An arginine on one strand of the target, a DUF4252 domain-containing protein from Sphingobium, bordered a broad, largely hydrophobic surface of strands and helices. The starting design, a 73-residue helical minibinder, laid its second helix across that surface. All structures here were modeled, and all binding outcomes were predicted from those models rather than measured.

Target sequence: MQLTQIGLFVIGTLALVSCVQPQDDPANPPRLGQWHDRMMLTSIRLNDRALKEEEVPPQLRKIFDKFNKDDRYCGEPHPRDRGEMQALLNEKFARCELEQLTSEGAHVQVLVRCRPSGEQDDVLVTARGNGSLGPNYVTFDVDAIARVTEETGGNYLLVASGRREIIRTGDC

Starting binder sequence: MSEEFDWEEFEEFVEELSPEELLLLSLFGAFYLAFSLFGGSVDEEGMEFAKFVFSEKFIKKLAEAAEKKKKKK

Computed backbone of the complex, before any changes:
């Protein structure tokens, strides 16, 4: 006789860890998790000449570092879609226009052009991005381009290039 | 929504910048805008910083600083 059916009633198993994120969604398991979000500046160029690190004043570098990002969190990254990008520009950057947004598979290309001086073209700012979106990553390269045209017709051209990596590192 | 960034203190800091430093600051603002557009929000202070350096107020200051530098010649 195999009496493995000795009736052992266990009511409710509450061995739950209180730190587990309650928003786990089986329909979206790759997007829920622990994430590492880093932003880095890779170069600054002035009129096609790369600036050396010591040519950037330390106080300006400190400002960039204050807004630099190196975060770890439990949740989901929220990359913007076209509607959300347009809404941000309309709401906070009225002199900027979304000129290009293309998406092909996981690859995304974005171009934003700003005219802070209105219809005068003495200052033109462009933000260009090229990246990849997936269930475990949001990674992209960025060029920020500022052109200032002098009254004499000369130009200052500054280009900052950088990378943002938002990588899933595990489960919550 | 309370913001910890002191705009008055920051504006005083900006008054002391050279034309080259103002131009670099605008470039950092463009950089923040680009990151925010593609990767989602950086944080509220970063977004306000980017908005400030694209404002007419800031651009006018940059132009004024550039004019002063030309007069030194």
């Amino acid at each position: 006789m195999q009496l493995t059916q000795i009736g052992l009633f266990v009511i409710g198993t509450l061995a739950l860890v209180s730190c587990v994120q309650p928003q786990d969604d089986p329909a979206n398991p790759p997007r829920l998790g622990q994430w590492h979000d880093r932003m880095m500046l890779t170069s600054i160029r002035l009129n096609d000449r790369a600036l050396k690190e010591e040519e950037v004043p330390p106080q300006l570098r400190k400002i960039f570092d204050k807004f630099n990002k190196d975060d770890r969190y439990c949740g989901e990254p929220h990359p913007r879609d076209r509607g959300e990008m347009q809404a941000l520009l309309n709401e906070k950057f009225a002199r900027c226009e979304l000129e290009q947004l293309t998406s092909e598979g996981a690859h995304v290309q974005v171009l934003v052009r700003c005219r802070p001086s209105g219809e005068q073209d003495d200052v033109l700012v462009t933000a260009r991005g090229n990246g990849s979106l997936g269930p475990n990553y949001v990674t992209f390269d960025v060029d920020a381009i500022a052109r200032v045209t002098e009254e004499t017709g000369g130009n200052y051209l500054l280009v900052a290039s950088g990378r943002r990596e938002i990588i899933r590192t595990g489960d919550c | 929504m309370s913001e910890e960034f002191d705009w008055e203190e920051f504006e005083e800091f900006v008054e002391e910048l050279s034309p080259e430093e103002l131009l670099l600051l605008s470039l950092f603002g463009a950089f923040y805008l680009a990151f925010s557009l593609f990767g989602g929000s950086v944080d509220e202070e970063g977004m306000e910083f980017a908005k400030f350096v694209f404002s007419e107020k800031f651009i006018k200051k940059l132009a004024e600083a550039a004019e002063k530098k030309k007069k030194k010649k």

Every replacement was made in the binder, on the running best of the moment.

## Step 1: L27W and V42W

Together, L27W and V42W were predicted to weaken affinity. Binder L27 had packed against target A144, A146, L158 and A160, while loop residue V42 had only grazed target M39 and R164. The variant could not be placed reliably on the target. Tryptophan may have been too bulky at either position, and both replacements were dropped.

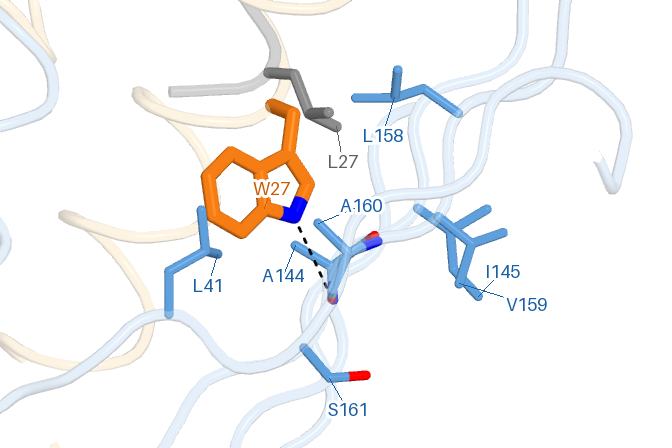
L27W near target A144, L158 and A160, with the old side chain gray, the new one orange and target residues blue. Each close-up shows one of several predicted models, with close polar atoms joined by dashes; only those that persist from model to model count as bonds in the text.

## Step 2: A30M and F35M

A30M with F35M was computed to be favorable for binding. Binder A30 had scarcely reached the target's strands, whereas methionine extended across V112, C114, V125, T126, A127 and A144, plausibly filling unused hydrophobic space. Binder M35 kept the phenylalanine's contacts, including its backbone hydrogen bond to target R164, and added target G162. Neither replacement could be credited alone; both entered the running best.

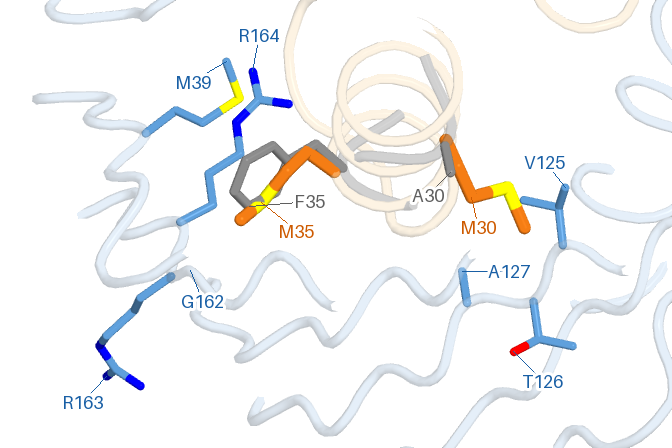
A30M and F35M with target M39, V125, A127 and R164.

## Step 3: E45T

E45T was expected to leave affinity essentially intact. The binder exchanged a salt bridge with target K66 for packing against target F67. Either the ion pair contributed little or the new contact compensated for it. The running best kept E45.

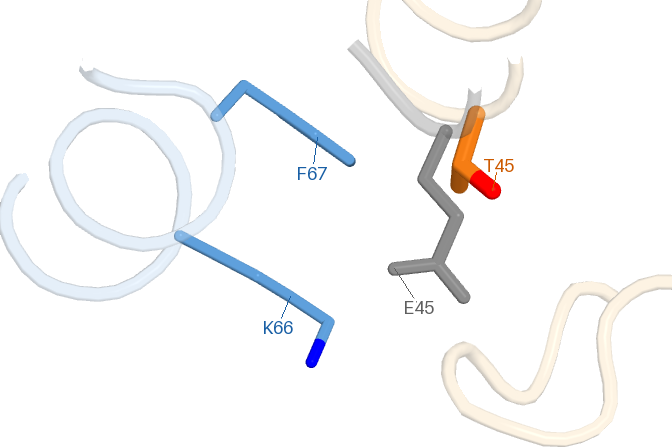
E45T beside target K66 and F67.

## Step 4: F13L, M35D and K73Q

In this binder, F13L, M35D and K73Q reduced predicted binding. The smaller L13 retained target Q59 but lost L60 and I63. Binder D35 formed a salt bridge with target R164 but gave up V142, G162 and R163, and holding a charge beside nonpolar side chains may have been costly. Binder position 73 made no lasting contact either way. The set was discarded.

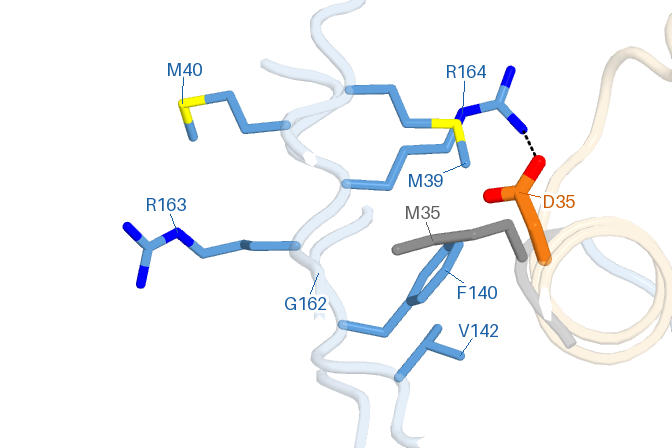
M35D among target M39, F140, V142 and R164.

## Step 5: M35T, L37Y and S41D

M35T, L37Y and S41D made the modeled binder less potent at binding than the running best. Binder T35 touched only target R164, leaving M39, F140 and V142. Binder position 37 moved from target M85, L89 and V112 toward P79, R80 and L101, suggesting a shifted pose. Binder D41 lost the serine's hydrogen bonds to target K69 and R164. None was retained.

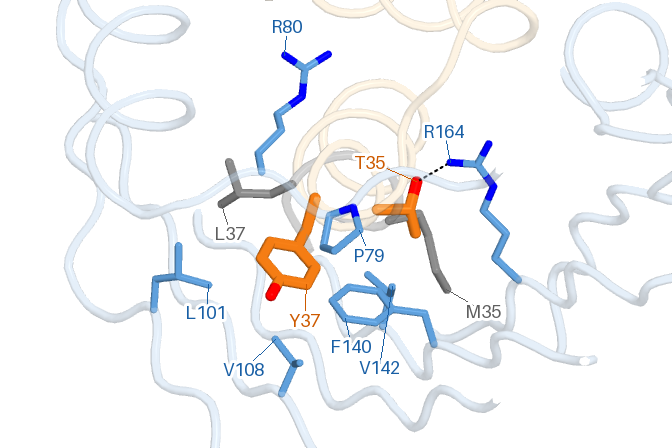
L37Y and M35T near target P79, R80, F140 and R164, with the old binder superimposed on the new pose.

## Step 6: M30I and G39Q

Bearing M30I and G39Q, the binder was predicted to bind with about unchanged strength. Branched I30 reached only target V125 and A144. Binder Q39 added packing on target P77, H78 and I166 and a hydrogen bond to the H78 backbone. Loss and gain may have canceled, and the running best stood.

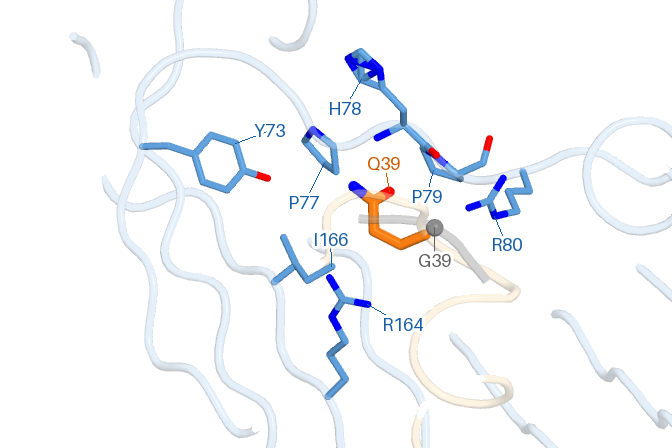
G39Q beside target P77, H78, R164 and I166.

## Step 7: L33Y and L37I

L33Y and L37I left predicted affinity much as it was. Binder Y33 added target L89 to the existing contact with F93, while I37 only brushed M85 and V112, where leucine had packed. One replacement may have offset the other, and neither was kept.

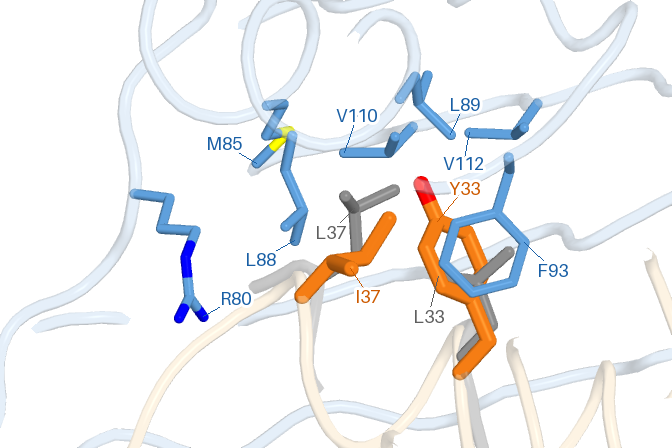
L33Y and L37I near target M85, L89, F93 and V112.

## Step 8: F31Q

F31Q was roughly neutral for computed binding. The binder's ring had packed on target L41, F64, A144 and A160 through G162. Glutamine covered less surface but hydrogen-bonded to the backbone of target V142 and A160. Satisfying its amide in this way probably made a polar group tolerable here. F31 remained.

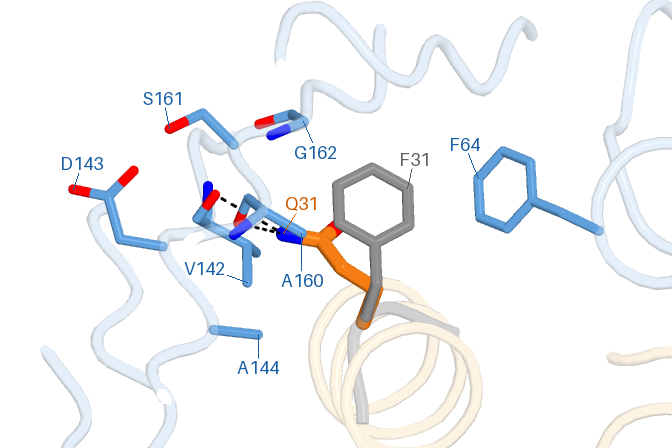
F31Q with target F64, V142, A144 and A160.

## Step 9: M35Q and F54Y

M35Q and F54Y were expected to lower affinity. Glutamine resembles methionine in length, yet binder Q35 lost target F140, G162 and R163. Binder Y54 kept target F93 and C96 but traded C114 and V125 for P116. Added polarity may have suited either hydrophobic patch poorly, and the pair was dropped.

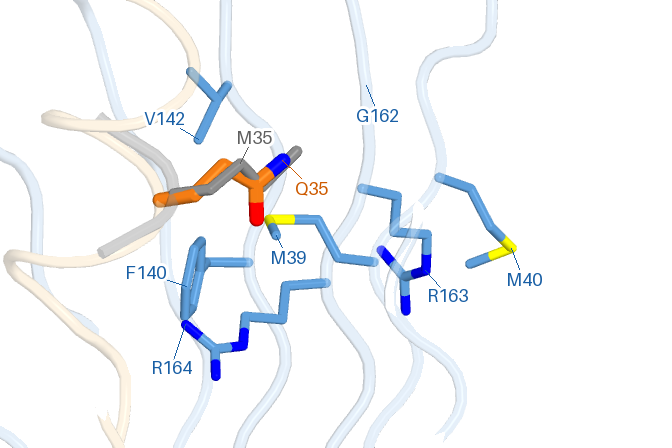
M35Q among target M39, F140, V142 and R164.

## Step 10: G39S

G39S greatly boosted predicted binding. Binder G39 had offered only a backbone hydrogen bond to target R164; serine hydrogen-bonded to that arginine and also packed on target F140. A small polar side chain apparently fitted this corner, where the longer glutamine, alongside M30I, had brought no net gain. Serine may also have steadied the loop. G39S joined the running best.

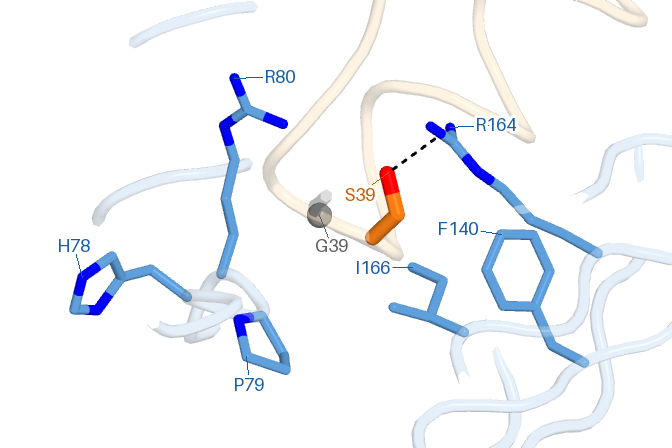
G39S beside target F140 and R164.

## Step 11: Y32L

With Y32L, the modeled binder was about as potent at binding as the running best. Leucine retained target F67 but lost packing on M39 and F64 and a hydrogen bond to the F64 backbone. Those tyrosine contacts seemed dispensable, though Y32 stayed.

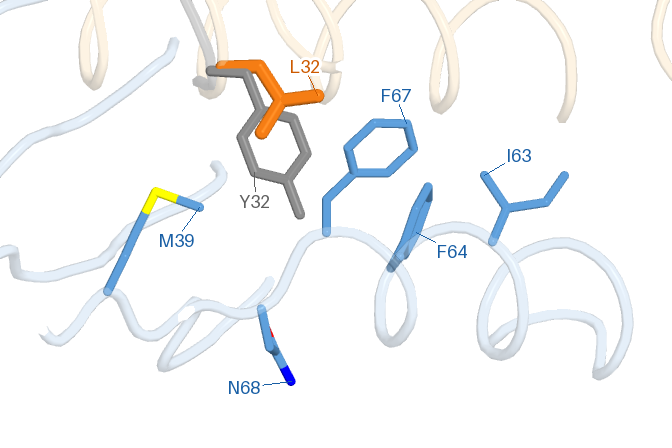
Y32L near target M39, F64 and F67.

## Step 12: M35V, F49L and A50M

Bearing M35V, F49L and A50M, the binder was predicted to bind far less strongly. Short, branched V35 lost target F140, G162 and R163, as well as the backbone hydrogen bond to R164. Binder L49 lost target I63, and M50 found no partner beyond target F93. The penalty could not be apportioned, and all were discarded.

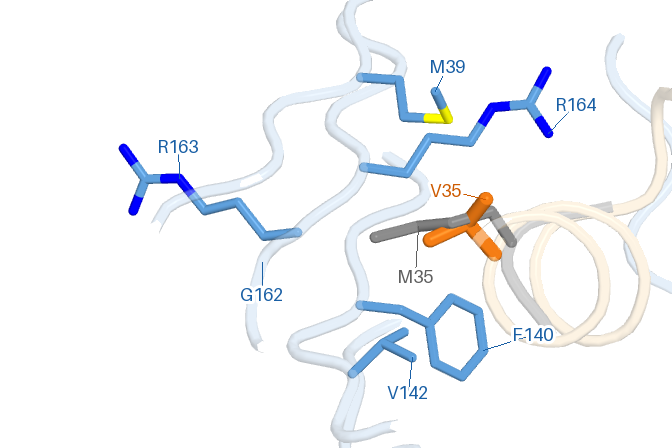
M35V with target M39, F140, V142 and R164.

## Step 13: L27V, S41K and I59M

L27V, S41K and I59M improved predicted affinity. Binder V27 preserved nearly all the leucine's strand contacts, suggesting that a compact residue sufficed. Binder K41 reached target Y73, P77 and I166, packing that may have outweighed repulsion from target R164. Binder M59 added target C114 to R95 and P116. Their shares were unresolved, and all were carried forward.

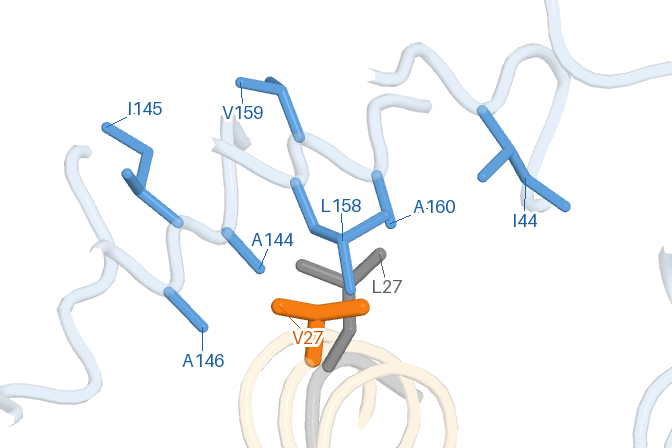
L27V against target A144, A146, L158 and A160.

## Step 14: A50Y

A50Y was computed to be unfavorable for binding. Like alanine, tyrosine packed only on target F93. Elsewhere, binder M35 lost target F140 and binder Y32 lost a hydrogen bond to target N68, so the added bulk may have nudged the binder aside. A50 was kept.

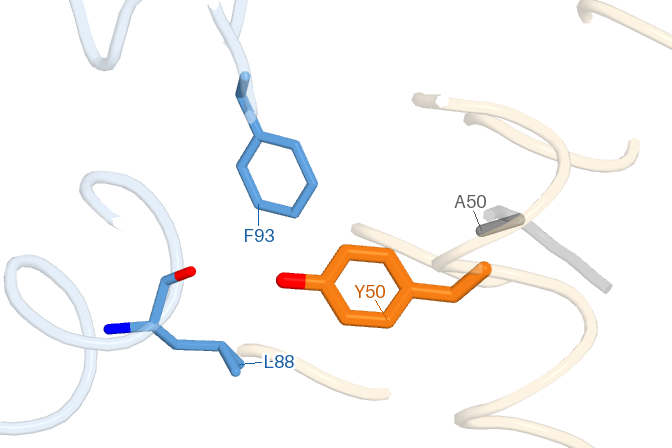
A50Y beside target L88 and F93.

## Step 15: F28V and A34V

F28V and A34V were expected to reduce affinity. Binder V28 retained target L41 and F64 but lost I44 and V56. Binder V34 added target V112 and A127 to V142, although crowding, or valine's poor fit to a helix, may have outweighed that gain. The running best was unchanged.

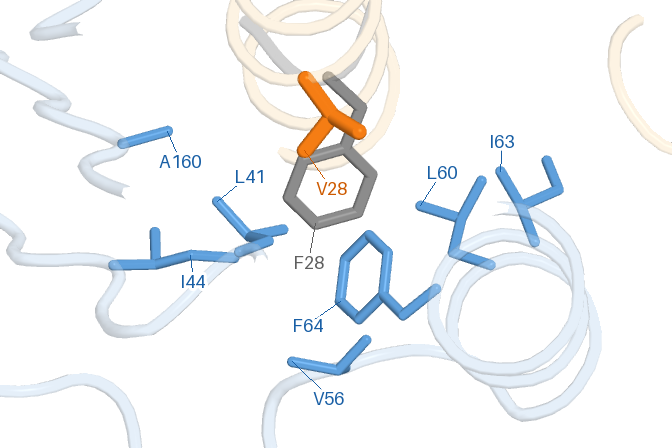
F28V near target L41, I44, V56 and F64.

## Step 16: F31N and G46D

In this binder, F31N and G46D reduced modeled binding. Binder N31 hydrogen-bonded to the backbone of target V142 and A160, as glutamine had, while losing M40, S161 and G162. Binder D46 gained a salt bridge with target K69. The contacts did not reveal which replacement was costly, and both were dropped.

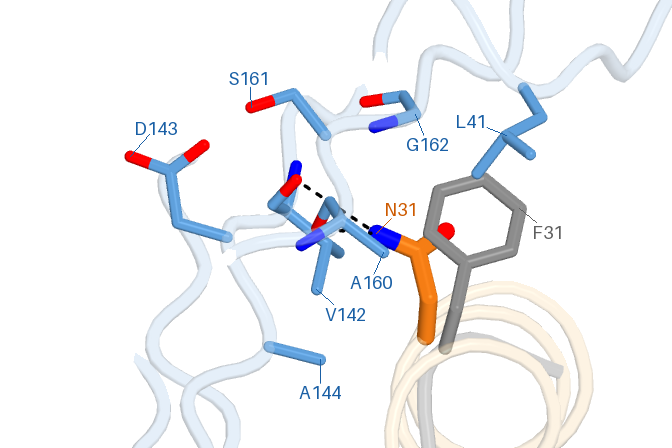
F31N among target L41, V142, A160 and G162.

## Step 17: F28V

F28V alone left the binder about equally potent at binding in the prediction. Valine again lost target I44 and V56, while binder L24 picked up I44. This implicated A34V, alone or in combination, in the step 15 decline. F28 was retained.

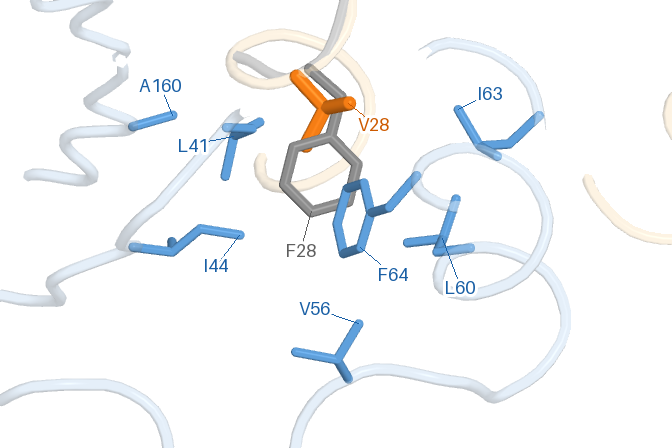
F28V with target L41, I44, V56 and F64.

## The final design

The best design came from step 13 and carried L27V, A30M, F35M, G39S, S41K and I59M. Its interface was modeled with confidence, and it was predicted to bind far better than the start.

Final binder sequence: MSEEFDWEEFEEFVEELSPEELLLLSVFGMFYLAMSLFSGKVDEEGMEFAKFVFSEKFMKKLAEAAEKKKKKK

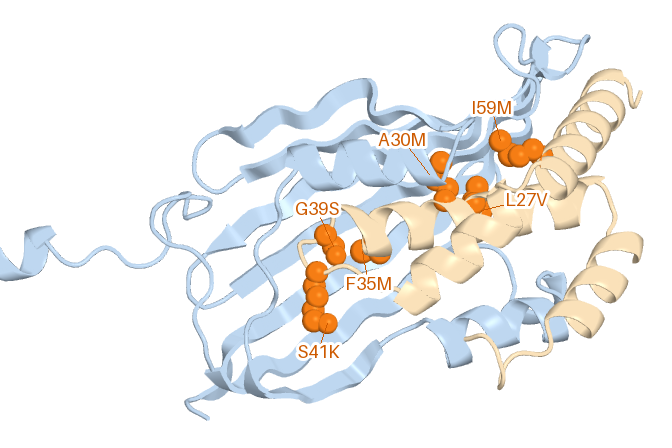
The final complex, with the target pale blue, the binder pale orange and side chains differing from the start as orange spheres.

## What the target wanted

The predictions favored a hydrophobic second helix against the target's strands: compact valine at binder position 27 over A144 and A160, methionine at 30 toward V125 and A127, and methionine at 35 among M39, F140 and V142. In the following loop they favored serine at 39, hydrogen-bonded to target R164, the clearest single gain. Lysine at 41 and methionine at 59 belonged to a favored combination. Binder F49 and F54 covered target F67 and F93, respectively, while positions 28, 31, 32 and 45 tolerated smaller or less charged or aromatic alternatives: valine, glutamine, leucine and threonine, in that order.

The predictions disfavored enlarging binder A50 and probably A34. Tryptophan at 27 and 42, and short or polar residues at 35, appeared only in variants with weaker predicted binding, though always alongside other replacements. New salt bridges did not rescue variants that also gave up packing.